# Fitting an antibody Fv to a site-specific integrase

On a protein surface that mixes hydrophobic and charged side chains, a binder must cover the nonpolar parts without stranding a charge away from water. A largely helical site on a site-specific integrase from Eubacteriales poses this problem. Every structure here is a computed model, and every outcome is a prediction from those models, not a measurement.

Target sequence: MQLLNEYIEYIKSIRKLTENTVSSYFIDIKKYLTYIENKSINLFESTENDIISYIIELEKNNVSTATISRSISSIKSFYEYLFLNRYIESNISKNIKKPKIEKKRNRYFKFKRNRGFTRFS

Starting Fv: VH: QVQLVQSGAEVKKPGSSVKVSCKASGGSSNYPIGSWVRQAPGQGLEYLGYIIILYGKTNYNEKFKGRVTITADKSTSTAYMELSSLRSEDTAVYYCARYLKDEETGFDTIDVWGQGTMVTVSS VL: DVVMTQSPLSLPVTLGQPASISCRSSQSVLFSEDNNFLNWFQQRPGQSPRRLIYKASTLDSGVPDRFSGSGSGTDFTLKISRVEAEDVGVYYCMQDRHFPYTFGQGTKLEIK

Predicted complex (target, then binder):
Amino acid sequence: MQLLNEYIEYIKSIRKLTENTVSSYFIDIKKYLTYIENKSINLFESTENDIISYIIELEKNNVSTATISRSISSIKSFYEYLFLNRYIESNISKNIKKPKIEKKRNRYFKFKRNRGFTRFS
Amino acid sequence: QVQLVQSGAEVKKPGSSVKVSCKASGGSSNYPIGSWVRQAPGQGLEYLGYIIILYGKTNYNEKFKGRVTITADKSTSTAYMELSSLRSEDTAVYYCARYLKDEETGFDTIDVWGQGTMVTVSS
Amino acid sequence: DVVMTQSPLSLPVTLGQPASISCRSSQSVLFSEDNNFLNWFQQRPGQSPRRLIYKASTLDSGVPDRFSGSGSGTDFTLKISRVEAEDVGVYYCMQDRHFPYTFGQGTKLEIK
Repeated sequence: MQLLNEYIEYIKSIRKLTENTVSSYFIDIKKYLTYIENKSINLFESTENDIISYIIELEKNNVSTATISRSISSIKSFYEYLFLNRYIESNISKNIKKPKIEKKRNRYFKFKRNRGFTRFS
Repeated sequence: QVQLVQSGAEVKKPGSSVKVSCKASGGSSNYPIGSWVRQAPGQGLEYLGYIIILYGKTNYNEKFKGRVTITADKSTSTAYMELSSLRSEDTAVYYCARYLKDEETGFDTIDVWGQGTMVTVSS
Repeated sequence: DVVMTQSPLSLPVTLGQPASISCRSSQSVLFSEDNNFLNWFQQRPGQSPRRLIYKASTLDSGVPDRFSGSGSGTDFTLKISRVEAEDVGVYYCMQDRHFPYTFGQGTKLEIK
């Protein structure tokens, strides 16, 4: 969590994001970091699939599409910070896409449709 | 004002190892990322690798992987570079350099260099 | 590895005249629209390198404003508007976008 606090100070002081955005990003990233810690995943060795697995976990727990989209934004911003500060050698979040905000009637296709955040190769 | 102070010159035989130290002193002794760069006589600069001192996270230039080891002692704000299986072409001045975050952009850049350590490898 | 190519490699200049050094990278060192991972260092005779410019165009504290940097992506330039005697040395560009980080060959600036 020392690194999360470092990132939070960066987005407050240098990027000058609003208090509401900073608070939302802190919450979103802390939940993600707790998730990978519980799976014994080292943050500096995390992969695109680890992020995707977390997003799937949010879907399973019926987290709203808007909250999932914000979580993806905050996680991508955090990994960009890690890359810029040499904690990681590549930005593994670069290709992760946000879900489209849609209400589809075909429930059978919802789990098999290519959603923006769940399709990465 | 931070200074990076390196250990003294070394003369080594081929096949041996050398360990160079780099201590941050003055000011806050802030030393978040320790880089190592070398310069053979009359030649340009070559990057060896770095360590993120707080976490011990290293990254090595593949050209030197297996021969270079970068370590740190965060309690003394000191980084170390060890090069093993020395050859005559390893004769160079070895520099440490500090990556420090730019306060305005959050962009991490090399801001200060050590004085250099001459390592001579000869039979 | 990203190859950094400097031109010229030798730069004799008359005191008080301008100097210009080109640096080209084999891959883009631009991270975002504004953040080029491109640095300029000066190495005076017998000394360690000293930072002049980072982020392609940001002048380091204590560096005279006769030095300036420009460029983006793959093409970069260091300029000295009026060369002074203390400017003698070797100038290196460095990219730190793609590991391993790499330097240009160096440009030796001399007073003729």

Binder residues are marked VH or VL, and unmarked residues belong to the target. Numbering is sequential along each chain. At the start, loops from both chains surround the target's R86, with VH CDR-H2 lying against F44 and Y87, and VL CDR-L1 against E80, F83 and L84. Each trial is made from, and compared with, the best design so far, called the working design.

## 1. What do VH I52V and VL E33D do together?

The pair is expected to enhance affinity and is carried forward. In CDR-H2, VH V52 rests on Y87 as the larger isoleucine does, and nearby VH Y55 now reaches L3. Neither acid at VL 33, in CDR-L1, has a steady target contact. The smaller valine may let its loop settle better, though this trial cannot separate the replacements.

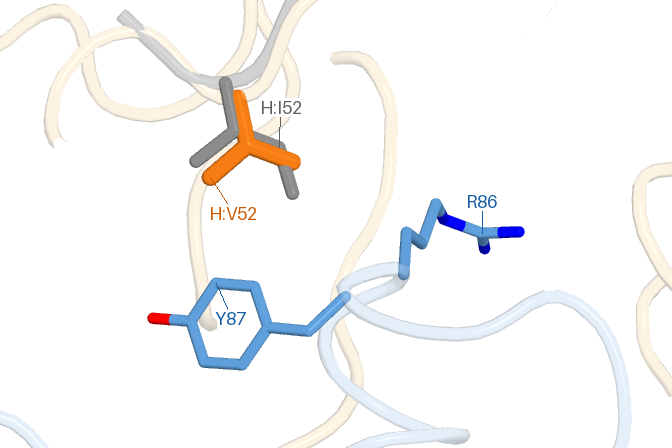
VH I52V is shown with the old side chain gray, the new one orange, and target R86 and Y87 blue. Here and below, any dashes link polar atoms that lie close in one sampled model; the text goes by what most predictions agree on, which may be fewer bonds.

## 2. How does VH K57I affect the interface?

The modelled interaction gets stronger, and the replacement joins the working design. Lysine at this CDR-H2 position touches F44 and forms a salt bridge with E89. Isoleucine gives up the bridge but lies against both F44 and Y87. Covering these rings is probably worth more than an ion pair that competes with water.

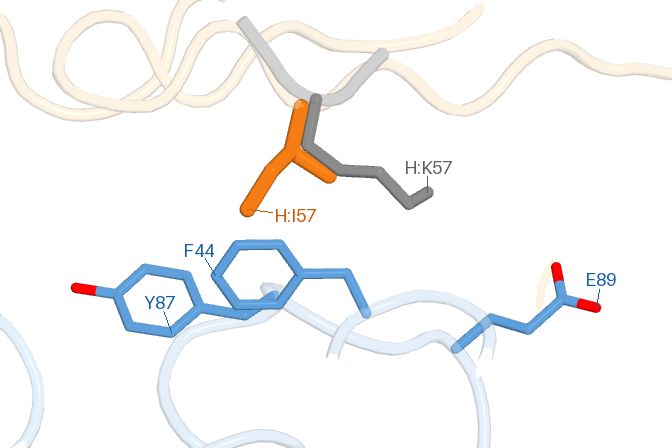
VH K57I appears beside target F44, Y87 and E89.

## 3. What follows from VH N59Q with VL D96E?

A large predicted loss follows, so neither is kept. In the working design, VH N59 in CDR-H2 hydrogen-bonds to E89, while VL D96 in CDR-L3 holds R86 through packing, a salt bridge and a backbone hydrogen bond. The variant cannot be placed reliably on the target. Lengthening each side chain may upset this polar geometry, but neither replacement can be blamed alone.

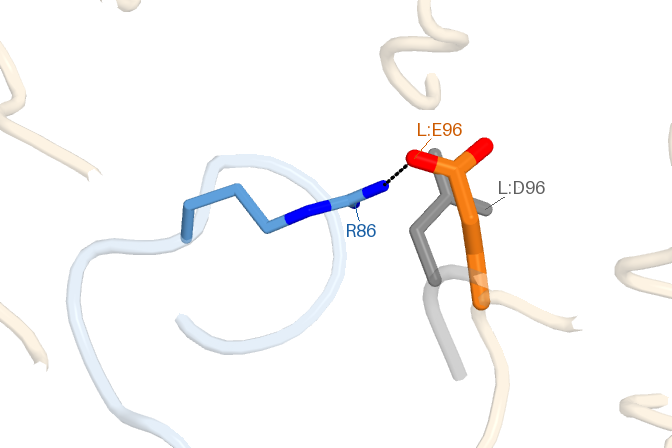
VL D96E is drawn with target R86.

## 4. How do VL S32D and VL R97Y fare?

They are superior by the score, and both are adopted. VL R97, in CDR-L3, contacts F83 but brings a positive charge near K94. Tyrosine keeps the contact without the charge, plausibly relieving repulsion. In CDR-L1, VL S32 grazes E80, whereas the aspartate has no steady partner. VL F99 also gains E89 and VL F37 loses F83. The credit belongs to the pair.

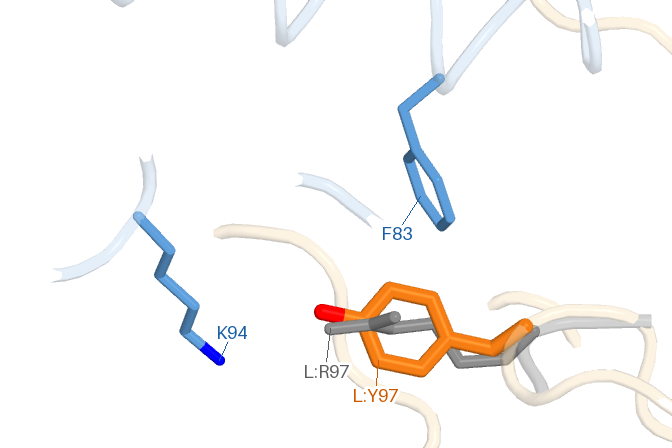
VL R97Y is shown near target F83 and K94.

## 5. What happens with VL D33E?

Predicted affinity is essentially unchanged, and VL D33 stays. Neither side chain engages the target steadily. Because this reverses one replacement from trial 1 on its own, it suggests that VH I52V accounts for that gain.

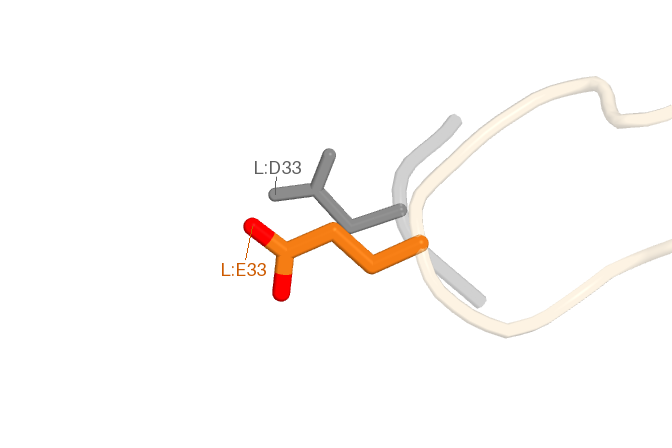
VL D33E is shown with no target residue close enough to draw.

## 6. What comes of VH Y55R plus VL F31T?

The modelled interaction gets much weaker, and the pair is dropped. VH Y55 spans L3, E6, F44 and Y87 and hydrogen-bonds to E6. Arginine makes a salt bridge with E6 and still touches L3 and Y87, but loses F44. In CDR-L1, VL F31 covers E80, F83 and L84, whereas threonine only brushes E80 and L84. VL D33 also ends up near the like-charged E80. The new bridge apparently cannot repay these combined costs.

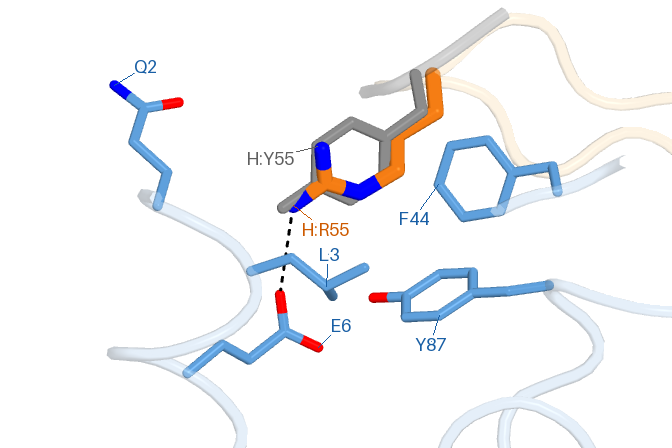
VH Y55R appears among target Q2, L3, E6, F44 and Y87.

## 7. How does the design respond to VH T105S and VH F107I?

It is about level by the score, so the working design stands. In CDR-H3, isoleucine at VH 107 meets L84 as phenylalanine does. VH 105 remains marginal, skimming I14 as threonine and both I14 and L84 as serine. This contact with L84 seems to need a hydrophobic side chain, but not specifically a ring.

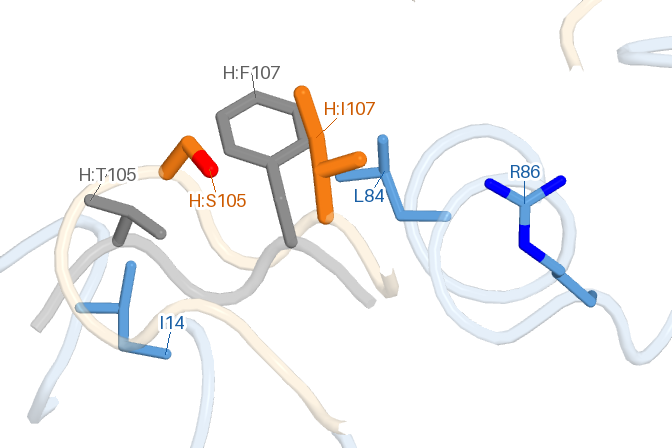
VH F107I and VH T105S are drawn with target I14, L84 and R86.

## 8. What is the effect of VH I33F?

It is expected to reduce affinity and is set aside. Both side chains at this CDR-H1 position lie against R86, so the contacts do not explain the loss. A bulkier ring may fit poorly among the residues surrounding the arginine.

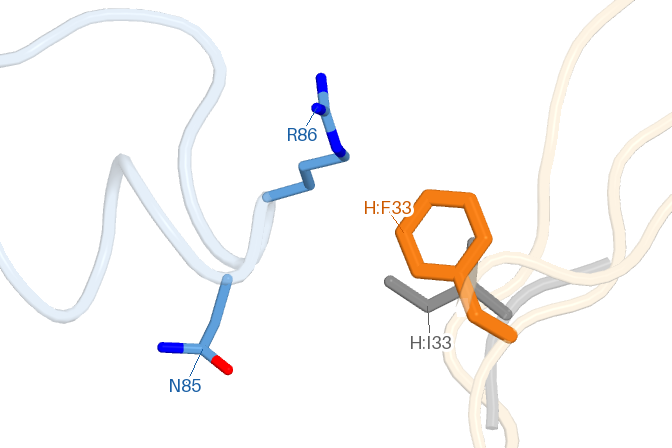
VH I33F is shown beside target N85 and R86.

## 9. What does VH G106V bring?

It brings no clear predicted change, and glycine stays. In CDR-H3, glycine's faint touch on I14 gives way to valine packing against L84. Meanwhile VL F37 shifts from L84 to F83 and R86, and VL Y101 loses its packing with R86. The added contacts may simply offset the lost ones.

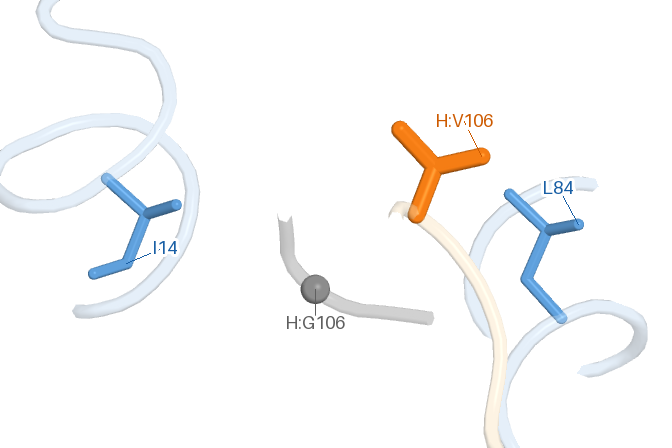
VH G106V appears with target I14 and L84.

## 10. How does VH I57T compare?

It is far inferior by the score, so isoleucine remains. Threonine keeps F44 but no longer reaches Y87. Although branched like isoleucine, it is shorter and carries a hydroxyl, which probably suits this aromatic patch poorly.

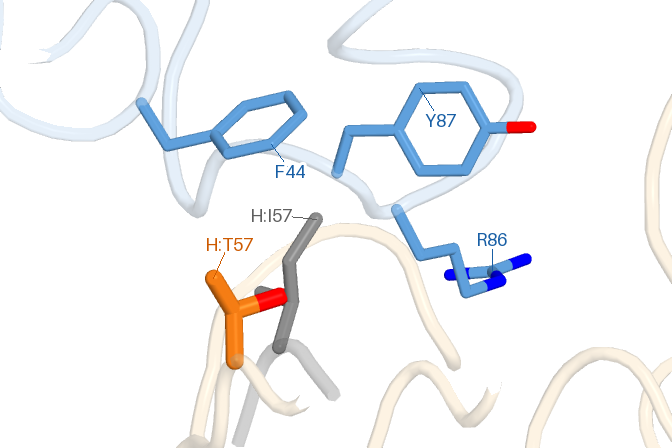
VH I57T is drawn near target F44, R86 and Y87.

## 11. What results from VH I57D with VL F31L?

The predicted loss is large, and neither is retained. In the working design, VH I57 covers F44 and Y87, and VL F31 covers E80, F83 and L84. The variant has no dependable pose, so its contacts are unknown. Aspartate would be a poor match for the aromatic patch, but the leucine's own effect cannot be separated.

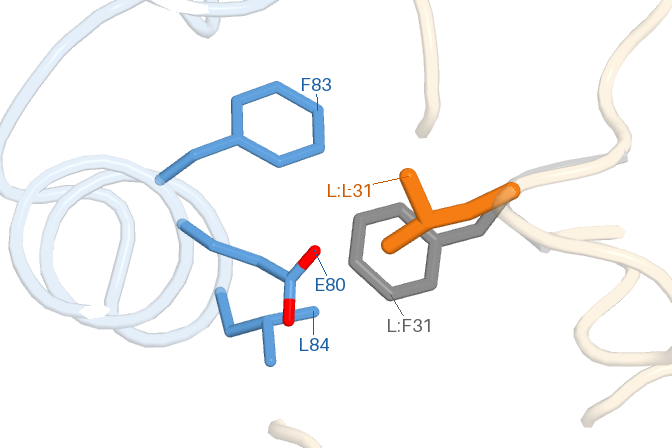
VL F31L is shown with target E80, F83 and L84, with the variant laid onto the earlier design's pose.

## 12. What does VH D108S do?

The modelled interaction holds about steady, and aspartate is kept. Both residues at this CDR-H3 position make a backbone hydrogen bond with R86. That bond survives without the carboxylate, suggesting that the charge here adds little.

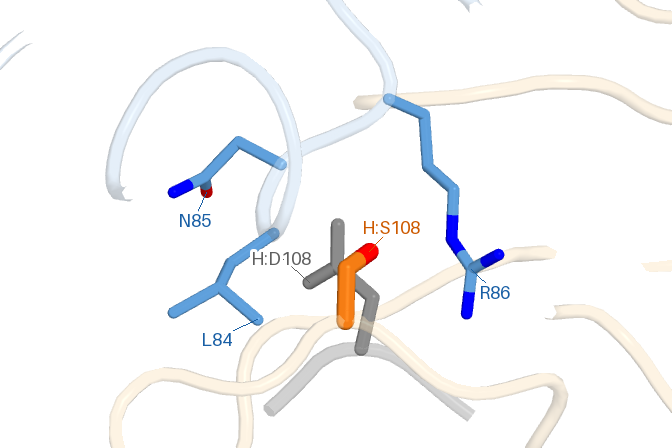
VH D108S appears beside target L84, N85 and R86.

## 13. What happens when VH V52I and VL Y97R are combined?

Restoring these starting residues is expected to reduce affinity sharply, and the working design stands. VH I52 touches R86 as well as Y87, but VH Y55 loses L3 and F44, and VH I57 loses Y87. VL R97 only grazes F83, where tyrosine sits firmly. The larger residue at VH 52 may displace its loop, consistent with trial 1, although either replacement could contribute.

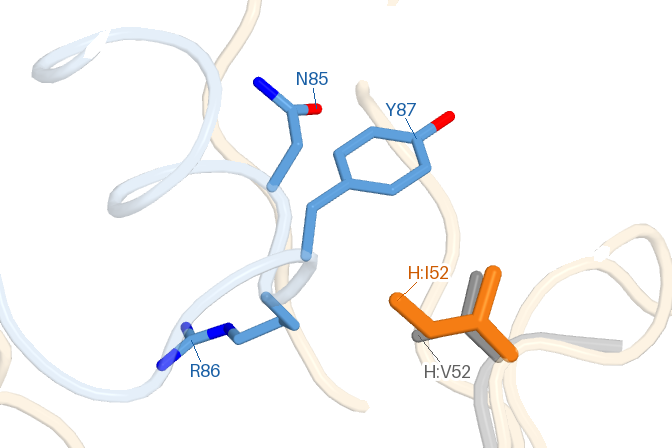
VH V52I is drawn with target N85, R86 and Y87.

## 14. How does VL F31S fare?

The modelled interaction gets weaker, so phenylalanine stays. The ring's spread over E80, F83 and L84 shrinks to a light touch on L84. VL D32 and VL D33 now lie near the like-charged E80, VL Y97 gains L84, and VL F99 loses E89. The ring probably supplies nonpolar cover and may also keep the loop's acids away from E80.

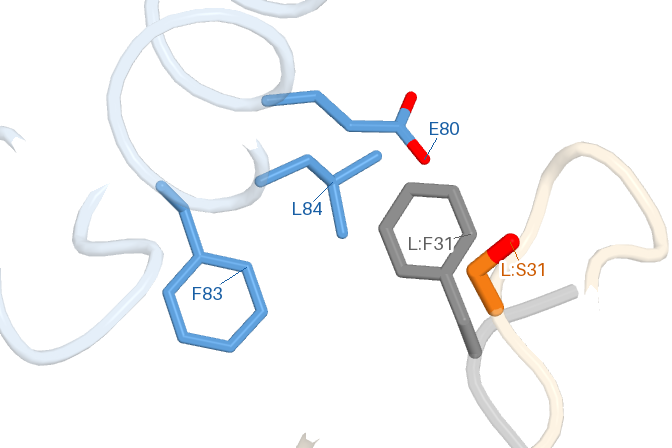
VL F31S is shown against target E80, F83 and L84.

## 15. What follows from VH I57K?

The result is a predicted loss, and isoleucine is retained. Lysine keeps F44, loses Y87 and does not recover its original salt bridge with E89. The loss is milder than with threonine, perhaps because lysine's long hydrocarbon stem offers more nonpolar surface.

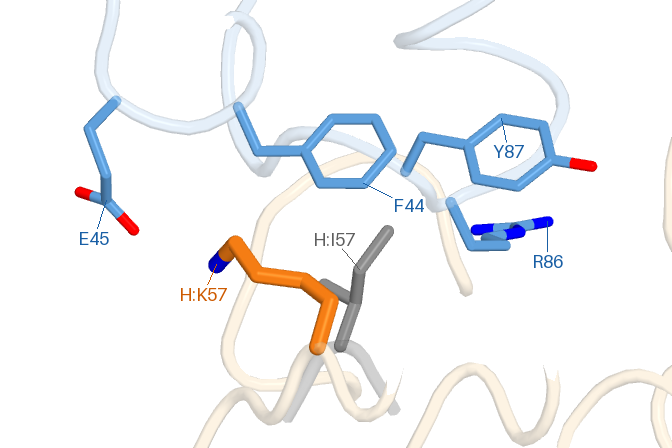
VH I57K appears with target F44, E45, R86 and Y87.

## 16. How does VH Y99D affect the design?

It is inferior by the score and is not adopted. VH Y99, in CDR-H3, lies against R86. Aspartate keeps that contact and adds a salt bridge, and VH V52 also reaches R86. However, VL D96 loses its packing and backbone hydrogen bond with the arginine, and VL Y101 loses its hydrogen bond. The new acid seems to disturb an arrangement worth more than the added bridge.

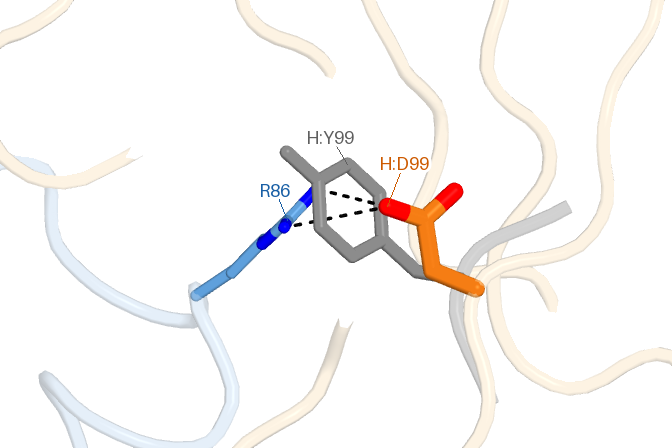
VH Y99D is drawn beside target R86.

## 17. What do VL F37Y and VL F99Y do together?

They are expected to reduce affinity, so both phenylalanines remain. In CDR-L1, VL F37 rests on L84, whereas tyrosine only skims L84 and R86. Either ring at VL 99, in CDR-L3, contacts E89. VL F31 loses F83, while VH D108 gains packing and a salt bridge with R86. Looser cover of F83 and L84 is a plausible cause, though neither hydroxyl is tested alone.

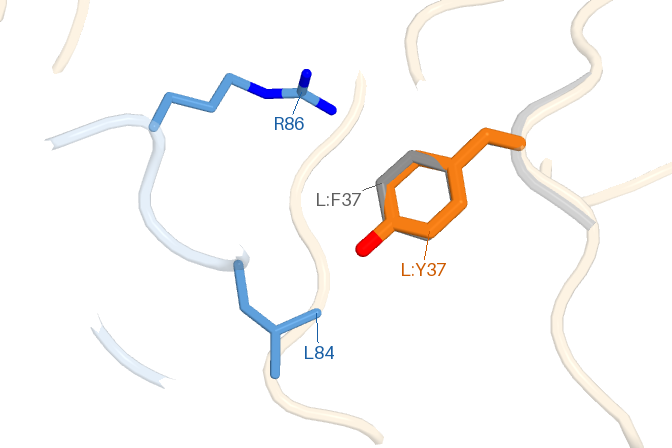
VL F37Y is shown with target L84 and R86, with the old binder laid onto the new pose.

## What does this target want from a binder?

The overall best design comes from trial 4 and carries VH I52V, VH K57I, VL S32D, VL E33D and VL R97Y. It is far superior to the start by the score, and its interface is modelled with confidence.

Final Fv: VH: QVQLVQSGAEVKKPGSSVKVSCKASGGSSNYPIGSWVRQAPGQGLEYLGYIVILYGITNYNEKFKGRVTITADKSTSTAYMELSSLRSEDTAVYYCARYLKDEETGFDTIDVWGQGTMVTVSS VL: DVVMTQSPLSLPVTLGQPASISCRSSQSVLFDDDNNFLNWFQQRPGQSPRRLIYKASTLDSGVPDRFSGSGSGTDFTLKISRVEAEDVGVYYCMQDYHFPYTFGQGTKLEIK

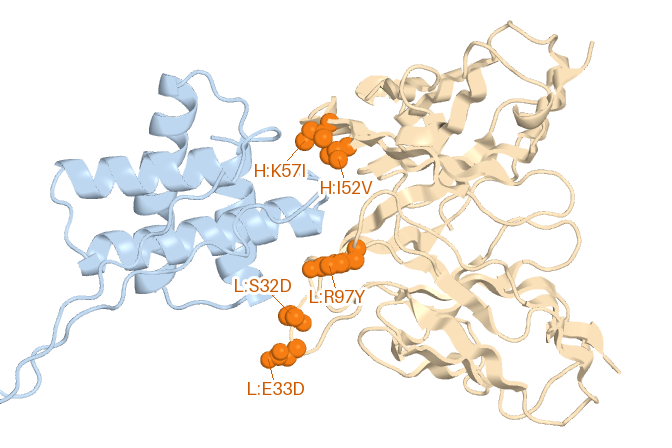
The whole final complex shows the target in pale blue and the binder in pale orange, with side chains that differ from the start as orange spheres.

The predictions favor an undisturbed pocket around the target's R86. VL D96 supplies the salt bridge, VH Y50 and VL Y101 add hydrogen bonds, and VH I33 and VH Y99 provide packing.

They also favor nonpolar cover on the neighboring patches. The F44 and Y87 patch suits a compact VH V52, an aromatic VH Y55 and a hydrophobic VH I57. The F83 and L84 patch suits the rings of VL F31, VL F37 and VL Y97, the last also avoiding a positive charge near K94. Among these, single replacements directly support VH I57 and VL F31, while the others rest on paired trials. VL 33 and VH 105 to 108 tolerate the alternatives tried.

The models argue against polar or charged residues at VH 57, small polar ones at VL 31, extra bulk at VH 33, and salt bridges gained at the expense of existing packing or hydrogen bonds.